A histidine on a surface loop sat at the heart of this site on a bacterial DUF3850 domain-containing protein, flanked by acidic and aromatic residues. The binder was an antibody Fv, numbered sequentially along each chain.

Target: MARHELKILPQYFDAQLSGAKPFEVRCFDRDYQVGDEILLREIHPPYNVARPGAYTGRTILLIITYLLSGHDFEGIATGYVVLGTKFIAEAVSPNETKN

Starting design: VH: EVQLQESGPSLVKPSQTLSLTCSVTGDSVSNREWSWIRKFPGNKLEYMGYILSSGRTYYHPSLKSRISITRDTSKNQYYLQLNSVTTEDTATYYCARGNLDYWGQGTSVTVSS VL: DIVLTQSPATLSVTPGDSVSLSCRASQSSTKKAHWYQQKSHESPRLLIKYTNKLESGIPSRFSGSGSGTDFTLSINSVETEDFGMYFCQQWRGPAATFGGGTKLEIK

This is the structural model for those sequences.
Amino acid sequence: MARHELKILPQYFDAQLSGAKPFEVRCFDRDYQVGDEILLREIHPPYNVARPGAYTGRTILLIITYLLSGHDFEGIATGYVVLGTKFIAEAVSPNETKN
Amino acid sequence: EVQLQESGPSLVKPSQTLSLTCSVTGDSVSNREWSWIRKFPGNKLEYMGYILSSGRTYYHPSLKSRISITRDTSKNQYYLQLNSVTTEDTATYYCARGNLDYWGQGTSVTVSS
Amino acid sequence: DIVLTQSPATLSVTPGDSVSLSCRASQSSTKKAHWYQQKSHESPRLLIKYTNKLESGIPSRFSGSGSGTDFTLSINSVETEDFGMYFCQQWRGPAATFGGGTKLEIK
């Protein structure tokens, strides 16, 4: 079991948190496997004037429940993967939200 | 028609860096996954890694400390660097499109003093 | 680590024979298998993708089947241009894994 740390924009963070988006579409640049954890770390958008790209302090912990690779499914671009996810926990980091 | 062509040295000395170029026509290196594969004497194929349209890479764990795959989208080329080569890196090197549907002709590389 | 074991290592046939080449994965999965032909002094050529889908331009005498651990490439009525090496491949994680190959040769 591995834990993958990934960045996410606020609108998609909220969609994961609400249950509307129980999946992630990511570059297959690491060996994701079913049962691995994903730590989604919310960032401010790059066009944010005050803190572009900085972590907001909100995180979601997910577990990968399903993996559909572009290498094995013709309708998904090669090098990309769809990760089915299950919500485990939400947290806010005090150090990243001080300012 | 999509075509890939490898170029680079056919002979490299041990401990040096192997550098290869893949020139692509009929498709864009900025739009797909682009791979390097090698074939050892004895017909064993080894997948080395890829570069994605985003510029992100994946490297086979056995090569991770020594391999670099880069691209130049203005030249429509992508590149392999393999550092600190030994005679065990002697192989035919292929570039290939991400679903391995188009391969280059291959370039034979010998690592020898 | 996943190993793809191809058998037989060498298959000697007469043109016109129909043959099947085996690829066995060391672990069962829902993953598809892909098949490549490589003739002497040529690069590999994709024949079959996703276990049973014929690549464009490949003769219909080639077909593929299988699931789980067992995958098969079939050639109905081998032609003289079919002699060479055949490799199976699966994507496991982000990487391709290749079988050791089957050499198809004239009897």
């Amino acid at each position: 079991m591995a834990r993958h740390e990934l960045k996410i924009l606020p609108q998609y963070f909220d969609a994961q948190l609400s249950g509307a988006k129980p999946f992630e579409v990511r570059c297959f640049d690491r060996d994701y496997q079913v049962g691995d954890e994903i730590l989604l770390r919310e960032i401010h958008p790059p066009y944010n004037v005050a803190r572009p790209g900085a972590y907001t302090g909100r995180t979601i912990l997910l577990i990968i429940t399903y993996l559909l690779s572009g290498h094995d499914f013709e309708g998904i671009a090669t090098g990309y993967v769809v990760l089915g996810t299950k919500f485990i926990a939400e947290a806010v980091s005090p150090n990243e939200t001080k300012n | 028609e999509v075509q890939l062509q490898e170029s680079g040295p056919s002979l490299v000395k041990p401990s040096q860096t192997l550098s290869l170029t893949c020139s692509v026509t009929g498709d864009s290196v900025s739009n797909r996954e682009w791979s390097w594969i090698r074939k050892f004497p004895g017909n064993k194929l080894e997948y080395m890694g890829y570069i994605l349209s985003s510029g992100r890479t994946y490297y086979h764990p056995s090569l991770k400390s020594r391999i670099s795959i880069t691209r130049d989208t203005s030249k429509n080329q992508y590149y392999l660097q393999l550092n600190s080569v030994t005679t065990e890196d002697t192989a035919t090197y292929y570039c290939a499109r991400g679903n391995l549907d188009y391969w280059g002709q291959g370039t034979s590389v010998t690592v020898s003093s | 680590d996943i190993v793809l074991t191809q058998s037989p290592a060498t298959l000697s046939v007469t043109p016109g024979d129909s043959v099947s080449l085996s690829c066995r994965a060391s672990q069962s999965s829902t993953k598809k298998a892909h098949w490549y032909q490589q003739k002497s002094h040529e690069s590999p050529r994709l024949l079959i993708k996703y276990t049973n889908k014929l690549e464009s331009g490949i003769p219909s005498r080639f077909s593929g089947s299988g699931s789980g651990t067992d995958f098969t490439l079939s050639i109905n009525s081998v032609e003289t241009e079919d002699f060479g090496m055949y490799f199976c491949q699966q994507w496991r994680g982000p990487a391709a894994t290749f079988g050791g190959g089957t050499k198809l040769e004239i009897k």

All structures and outcomes described here were computed, and none was measured. Each step was compared with the baseline, the best design so far, and only predicted improvements were carried forward. Binder residues are marked VH or VL; unmarked residues belong to the target.

## Step 1

VH S53, in CDR-H2, hydrogen-bonded to Y80. S to P at position 53 — predicted call: better, and carried forward. The proline only grazed Y80, while VH N99 gained packing on H71. Stiffening the loop may have outweighed the lost bond.

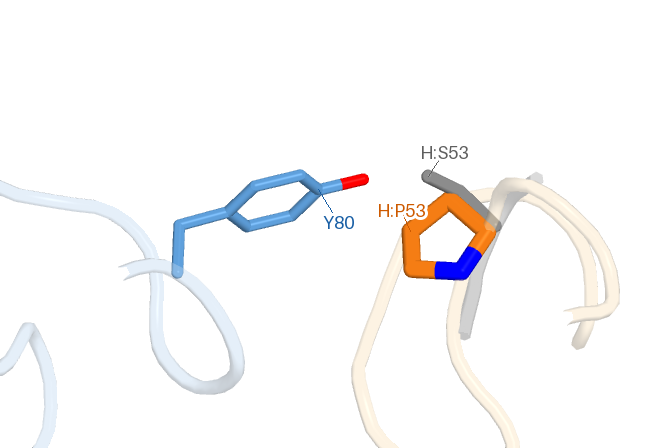
VH S to P at position 53 beside Y80, with the old side chain gray, the new one orange and the target blue. Only one of the repeated predictions is pictured each time, with dashes for its possible hydrogen bonds; the text follows the consensus of the predictions, so the two can differ.

## Step 2

VL Y50 (CDR-L2) packed on D72, and VL P94 (CDR-L3) on F28 and D31. In our computational screen, Y to D at position 50 with P to V at position 94 was predicted to weaken binding greatly. No reliable pose emerged. An aspartate near acidic D72 may have been repelled.

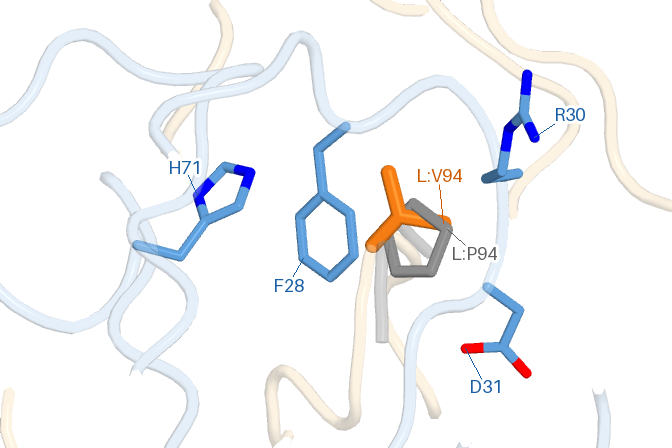
VL P to V at position 94, with F28, R30, D31 and H71.

## Step 3

VH Y58 (CDR-H2) rested on D29, and VL Y50 on D72. Given Y to R at VH position 58 and Y to N at VL position 50, binding was expected to fall far short of the baseline. The complex could not be modelled confidently, perhaps because both rings supplied useful packing.

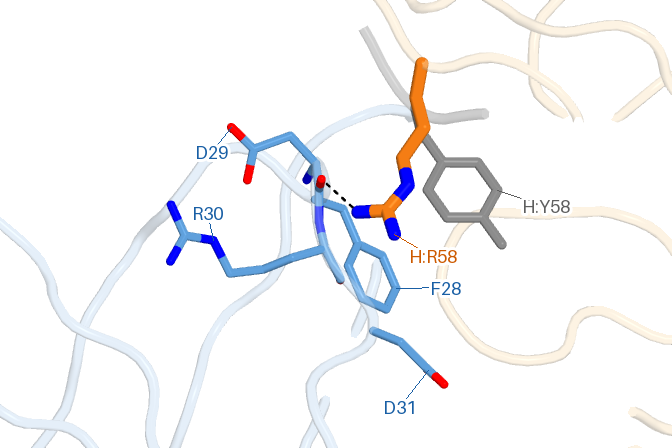
VH Y to R at position 58, with F28, D29, R30 and D31.

## Step 4

VH Y50 (CDR-H2) hydrogen-bonded to the F28 backbone, and VH P53 grazed Y80. Y to F at position 50 with P to I at position 53 made the modelled binder less sticky. The phenylalanine hardly reached F28, the isoleucine made no lasting contact, and VH E33 (CDR-H1) lost H71. Losing either the hydroxyl or the proline's rigidity could have been responsible.

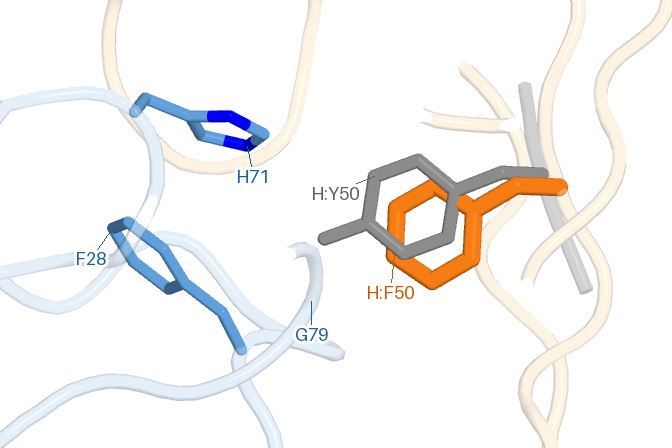
VH Y to F at position 50, with F28, H71 and G79.

## Step 5

VH R56 (CDR-H2) packed on C27 and formed a salt bridge with D29; VL W91 (CDR-L3) lay against H71. R to P at VH position 56 with W to I at VL position 91 — predicted call: far worse. The pose was uncertain. Proline offers D29 no hydrogen bond, and isoleucine offers H71 no ring, so either may have hurt.

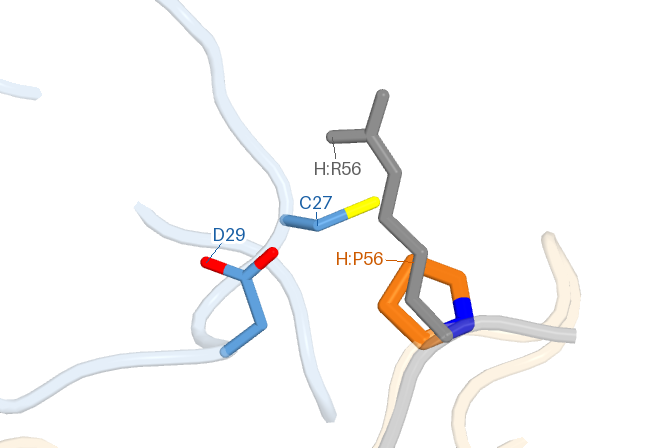
VH R to P at position 56, overlaid on the earlier pose, with C27 and D29.

## Step 6

VH L52 (CDR-H2) packed on C27 and G79, and VL Y50 on D72. L to Q at VH position 52 with Y to K at VL position 50 was predicted to weaken binding sharply. No dependable pose was found. A positive charge near D72 apparently could not compensate for the lost leucine and tyrosine packing.

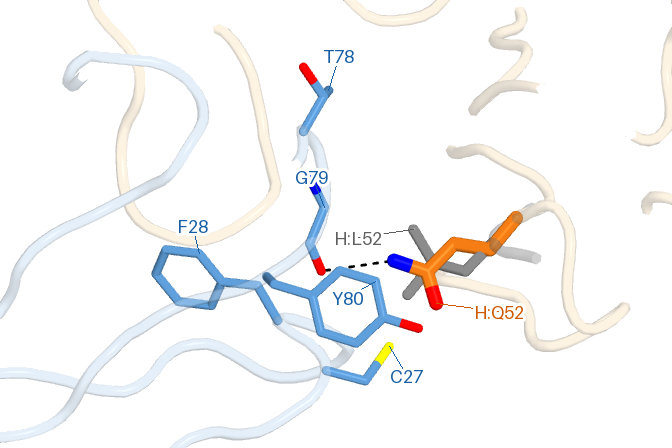
VH L to Q at position 52, with C27, F28, T78, G79 and Y80.

## Step 7

VL W91 packed on H71. Given W to L at position 91 alone, binding was expected to fall well below the baseline. The model found no convincing pose. As isoleucine had hinted, the histidine seemed to need a broad aromatic face, beyond mere hydrophobicity.

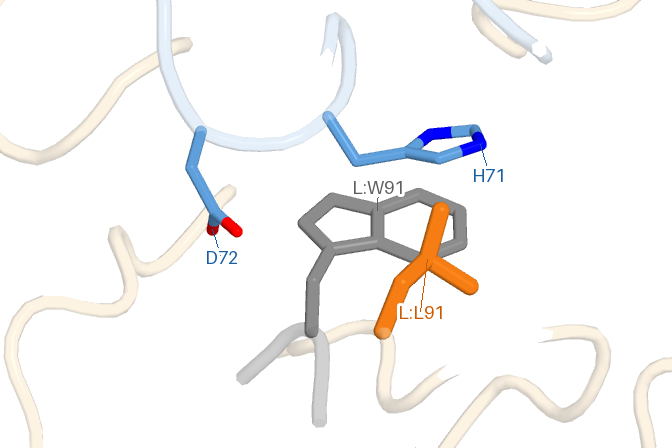
VL W to L at position 91, with H71 and D72.

## Step 8

VH R56 touched C27 and paired with D29, which VH T57 only brushed. R to N at position 56 with T to Y at position 57 made the modelled binder stickier, and both were kept. The asparagine packed on C27 and hydrogen-bonded to D29, the tyrosine stayed peripheral, and VH N99 gained a bond to the H71 backbone. A short neutral donor may have suited D29, which neighbours positive R30, though neither change was tested alone.

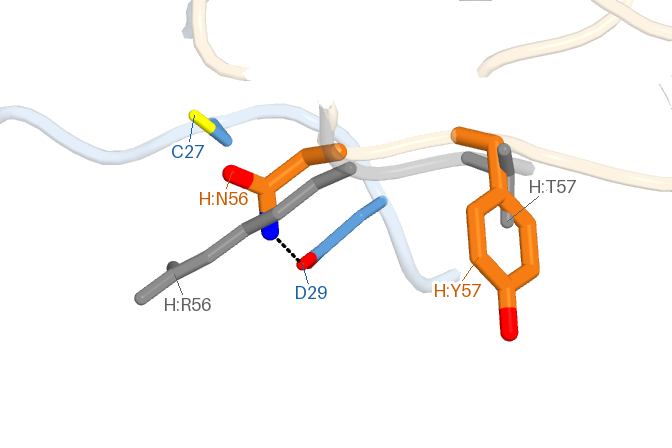
VH R to N at position 56 and T to Y at position 57, with C27 and D29.

## Step 9

VL Y50 packed on D72 and E74, while VL G93 (CDR-L3) skimmed F28, D31 and H71. Y to H at position 50 with G to A at position 93 — predicted call: worse. The histidine held only D72, the alanine packed on F28, and VH N99 lost its H71 backbone bond. The smaller ring may have covered too little of the acidic loop.

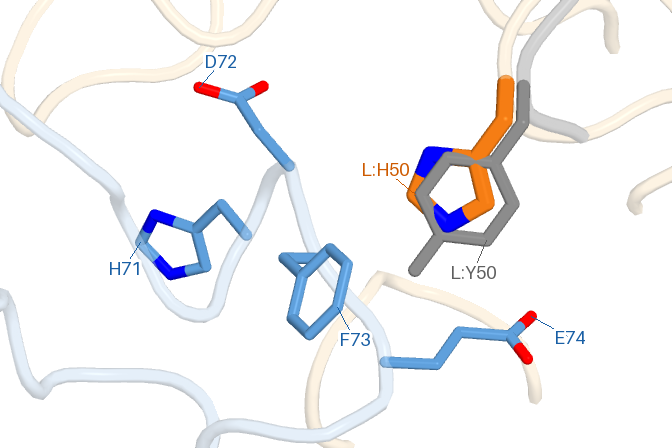
VL Y to H at position 50, with H71, D72, F73 and E74.

## Step 10

VH N99 (CDR-H3) bonded to the H71 backbone and packed on H71 and T78. In our screen, N to Y at position 99 was predicted to weaken binding greatly. The tyrosine kept T78 but left H71, bonding instead to the E74 and I76 backbones; VH E33 also lost packing on H71. The ring was probably too bulky here.

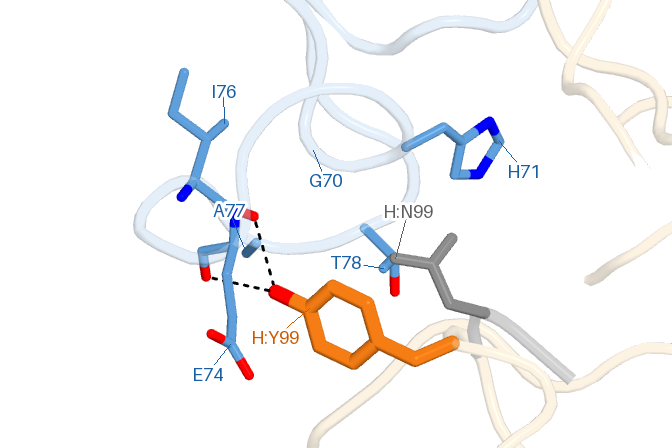
VH N to Y at position 99, with G70, H71, E74, I76, A77 and T78.

## Step 11

VH P53 grazed Y80, and VL P94 packed on F28 and D31. Given P to V at VH position 53 and P to A at VL position 94, binding was expected to trail the baseline by far. The valine made no stable contact, the alanine kept only F28, and VH E33 lost its bonds to H71 and T78. Both loops may have loosened.

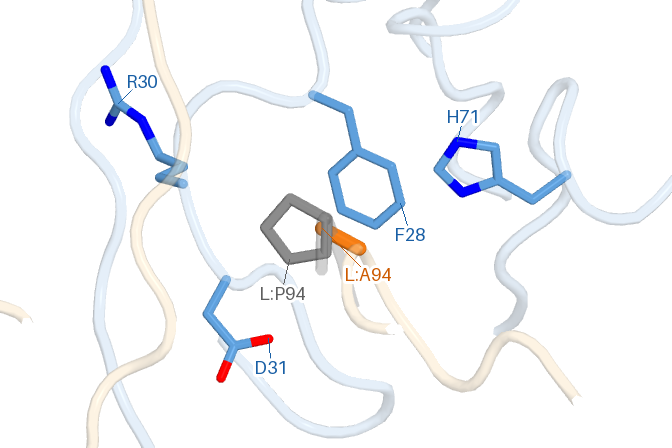
VL P to A at position 94, with F28, R30, D31 and H71.

## Step 12

VH L52 packed on C27 and G79, and framework residue VL K49 formed a salt bridge with E74. L to Y at VH position 52 with K to T at VL position 49 made the modelled binder less sticky. The tyrosine added packing on D29 and Y80 and bonds to the F28 and G79 backbones. However, the salt bridge vanished and VH E33 lost H71, losses that likely outweighed the gains.

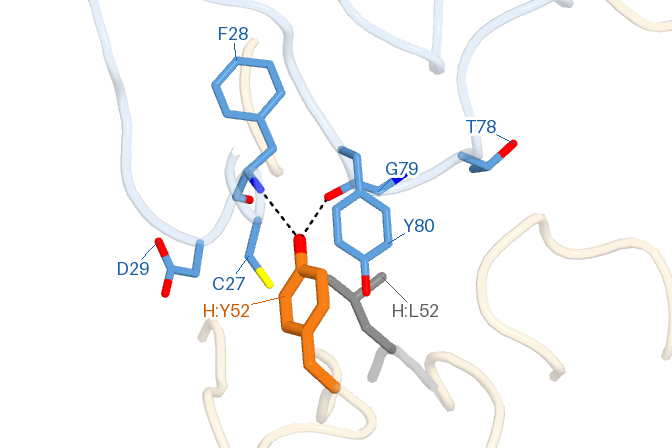
VH L to Y at position 52, with C27, F28, D29, T78, G79 and Y80.

## Step 13

VH S54 (CDR-H2) brushed C27 and Y80, and VL P94 packed on F28 and D31. S to T at VH position 54 with P to S at VL position 94 — predicted call: far worse. The threonine packed on C27, while the serine traded the proline's packing for a bond to the R30 backbone. That trade was the likelier cost, given the earlier replacements of this proline.

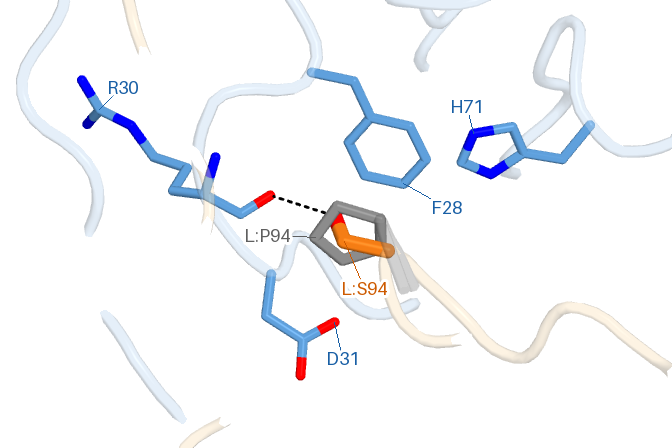
VL P to S at position 94, with F28, R30, D31 and H71.

## Step 14

VH L52 lay against C27 and G79. L to P at position 52 was predicted to weaken binding. The proline packed only on D29, and although VH P53 picked up G79, VH N56 lost C27. Leucine's reach seemed necessary to fill this spot.

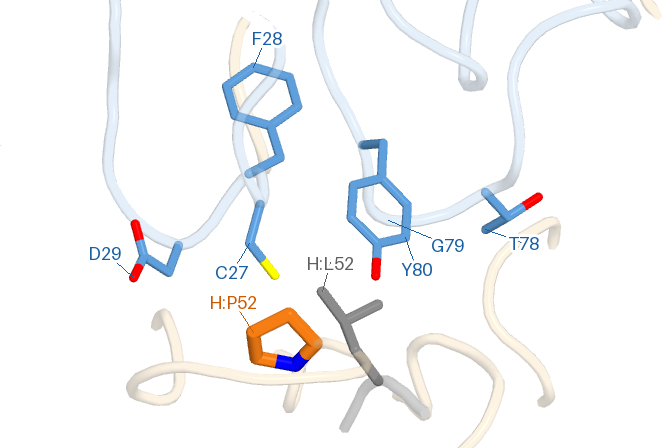
VH L to P at position 52, with C27, F28, D29, T78, G79 and Y80.

## Step 15

VH L52 packed on C27 and G79, while VH G98 (CDR-H3) hardly met T78. Given L to T at position 52 and G to Y at position 98, binding was expected to fall short of the baseline. The threonine only skimmed C27. The tyrosine bonded to H71 and packed on H71, T78 and G79, but apparently displaced VH E33, which lost its bonds to H71 and T78.

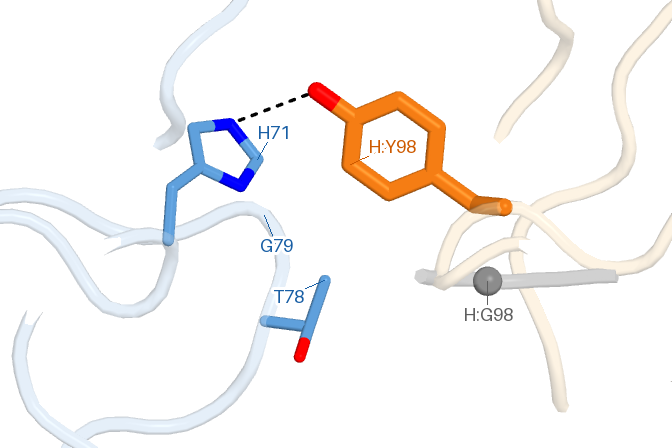
VH G to Y at position 98, with the old binder overlaid on the new pose beside H71, T78 and G79.

## Step 16

VH S54 brushed C27 and Y80, and VH Y58 packed on D29. S to D at position 54 with Y to F at position 58 made the modelled binder stickier, and both were kept. The aspartate packed on C27, the phenylalanine retained D29, and VH Y50 and VH L52 gained H71 and F28, respectively. CDR-H2 may have seated better, despite the like charge now near D29.

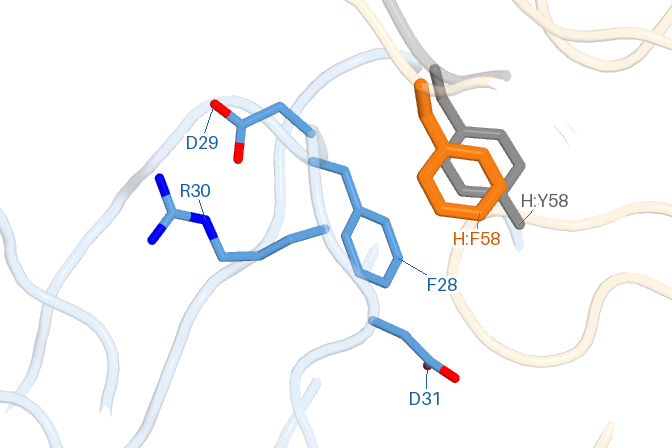
VH Y to F at position 58, with F28, D29, R30 and D31.

## Step 17

VL K32 (CDR-L1) made only glancing contact with D72. K to Y at position 32 — predicted call: worse. The tyrosine was equally peripheral, so its contacts explained little. Lysine may have attracted the acidic loop from a distance.

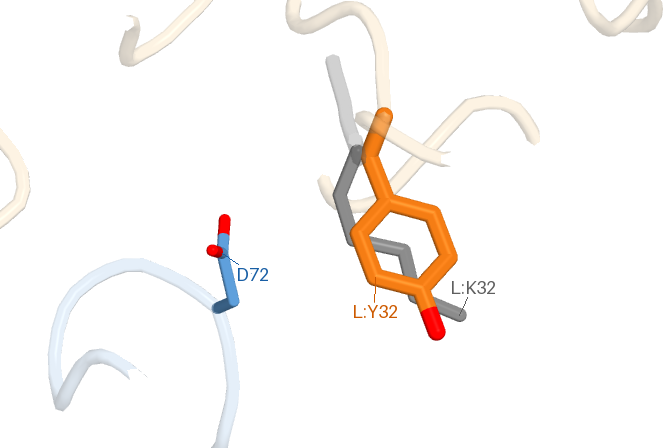
VL K to Y at position 32, with D72.

## Step 18

VH L52 packed on C27, F28, D29 and G79, and VH Y57 grazed D29. L to P at position 52 with Y to T at position 57 was predicted to weaken binding greatly. The proline kept only D29, the threonine had no persistent contact, and VH N56 lost its D29 bond. The drop exceeded that in step 14, hinting that the tyrosine supported the loop, although the baselines differed.

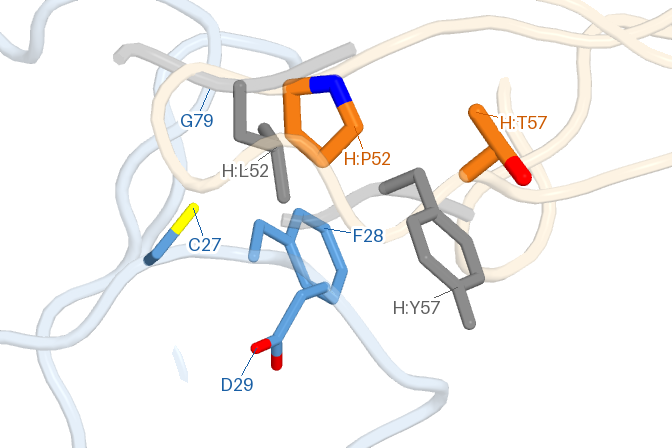
VH L to P at position 52 and Y to T at position 57, with C27, F28, D29 and G79.

## The final design

The best design came from step 16 and carried VH P53, D54, N56, Y57 and F58, all in CDR-H2. It was predicted to bind far better than the start, with moderate confidence in the interface.

Final design: VH: EVQLQESGPSLVKPSQTLSLTCSVTGDSVSNREWSWIRKFPGNKLEYMGYILPDGNYFYHPSLKSRISITRDTSKNQYYLQLNSVTTEDTATYYCARGNLDYWGQGTSVTVSS VL: DIVLTQSPATLSVTPGDSVSLSCRASQSSTKKAHWYQQKSHESPRLLIKYTNKLESGIPSRFSGSGSGTDFTLSINSVETEDFGMYFCQQWRGPAATFGGGTKLEIK

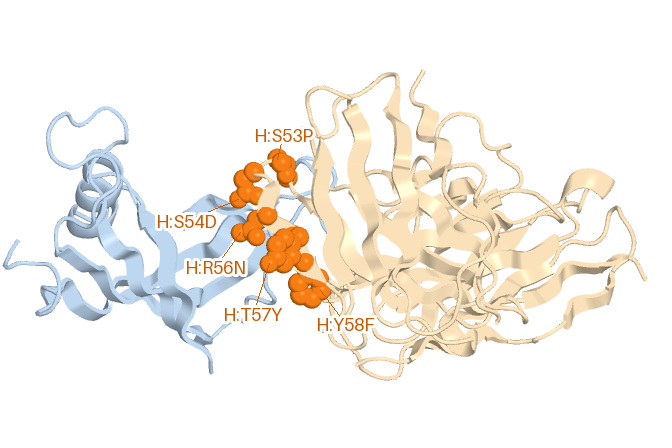
The final complex, with the target pale blue, the binder pale orange and side chains that differ from the start as orange spheres.

## What the target wanted

The predictions favored surrounding H71 with a broad ring at VL W91, a hydrogen-bonding carboxylate at VH E33 and a compact amide at VH N99. Along the acidic D72–E74 stretch, they favored the aromatic VL Y50 and positive charges at VL K31, K32, K49 and K53, although only VL K32 was tested alone.

Around C27–D31 and G79–Y80, they favored a hydroxyl at VH Y50, a hydrophobic leucine at VH L52, a neutral donor at VH N56, a ring at VH F58, and rigid prolines at VH P53 and VL P94. Much of this evidence came from paired changes.

The predictions argued against shrinking the VL aromatics, adding bulk to CDR-H3, and gaining new contacts at the expense of the existing hold on H71.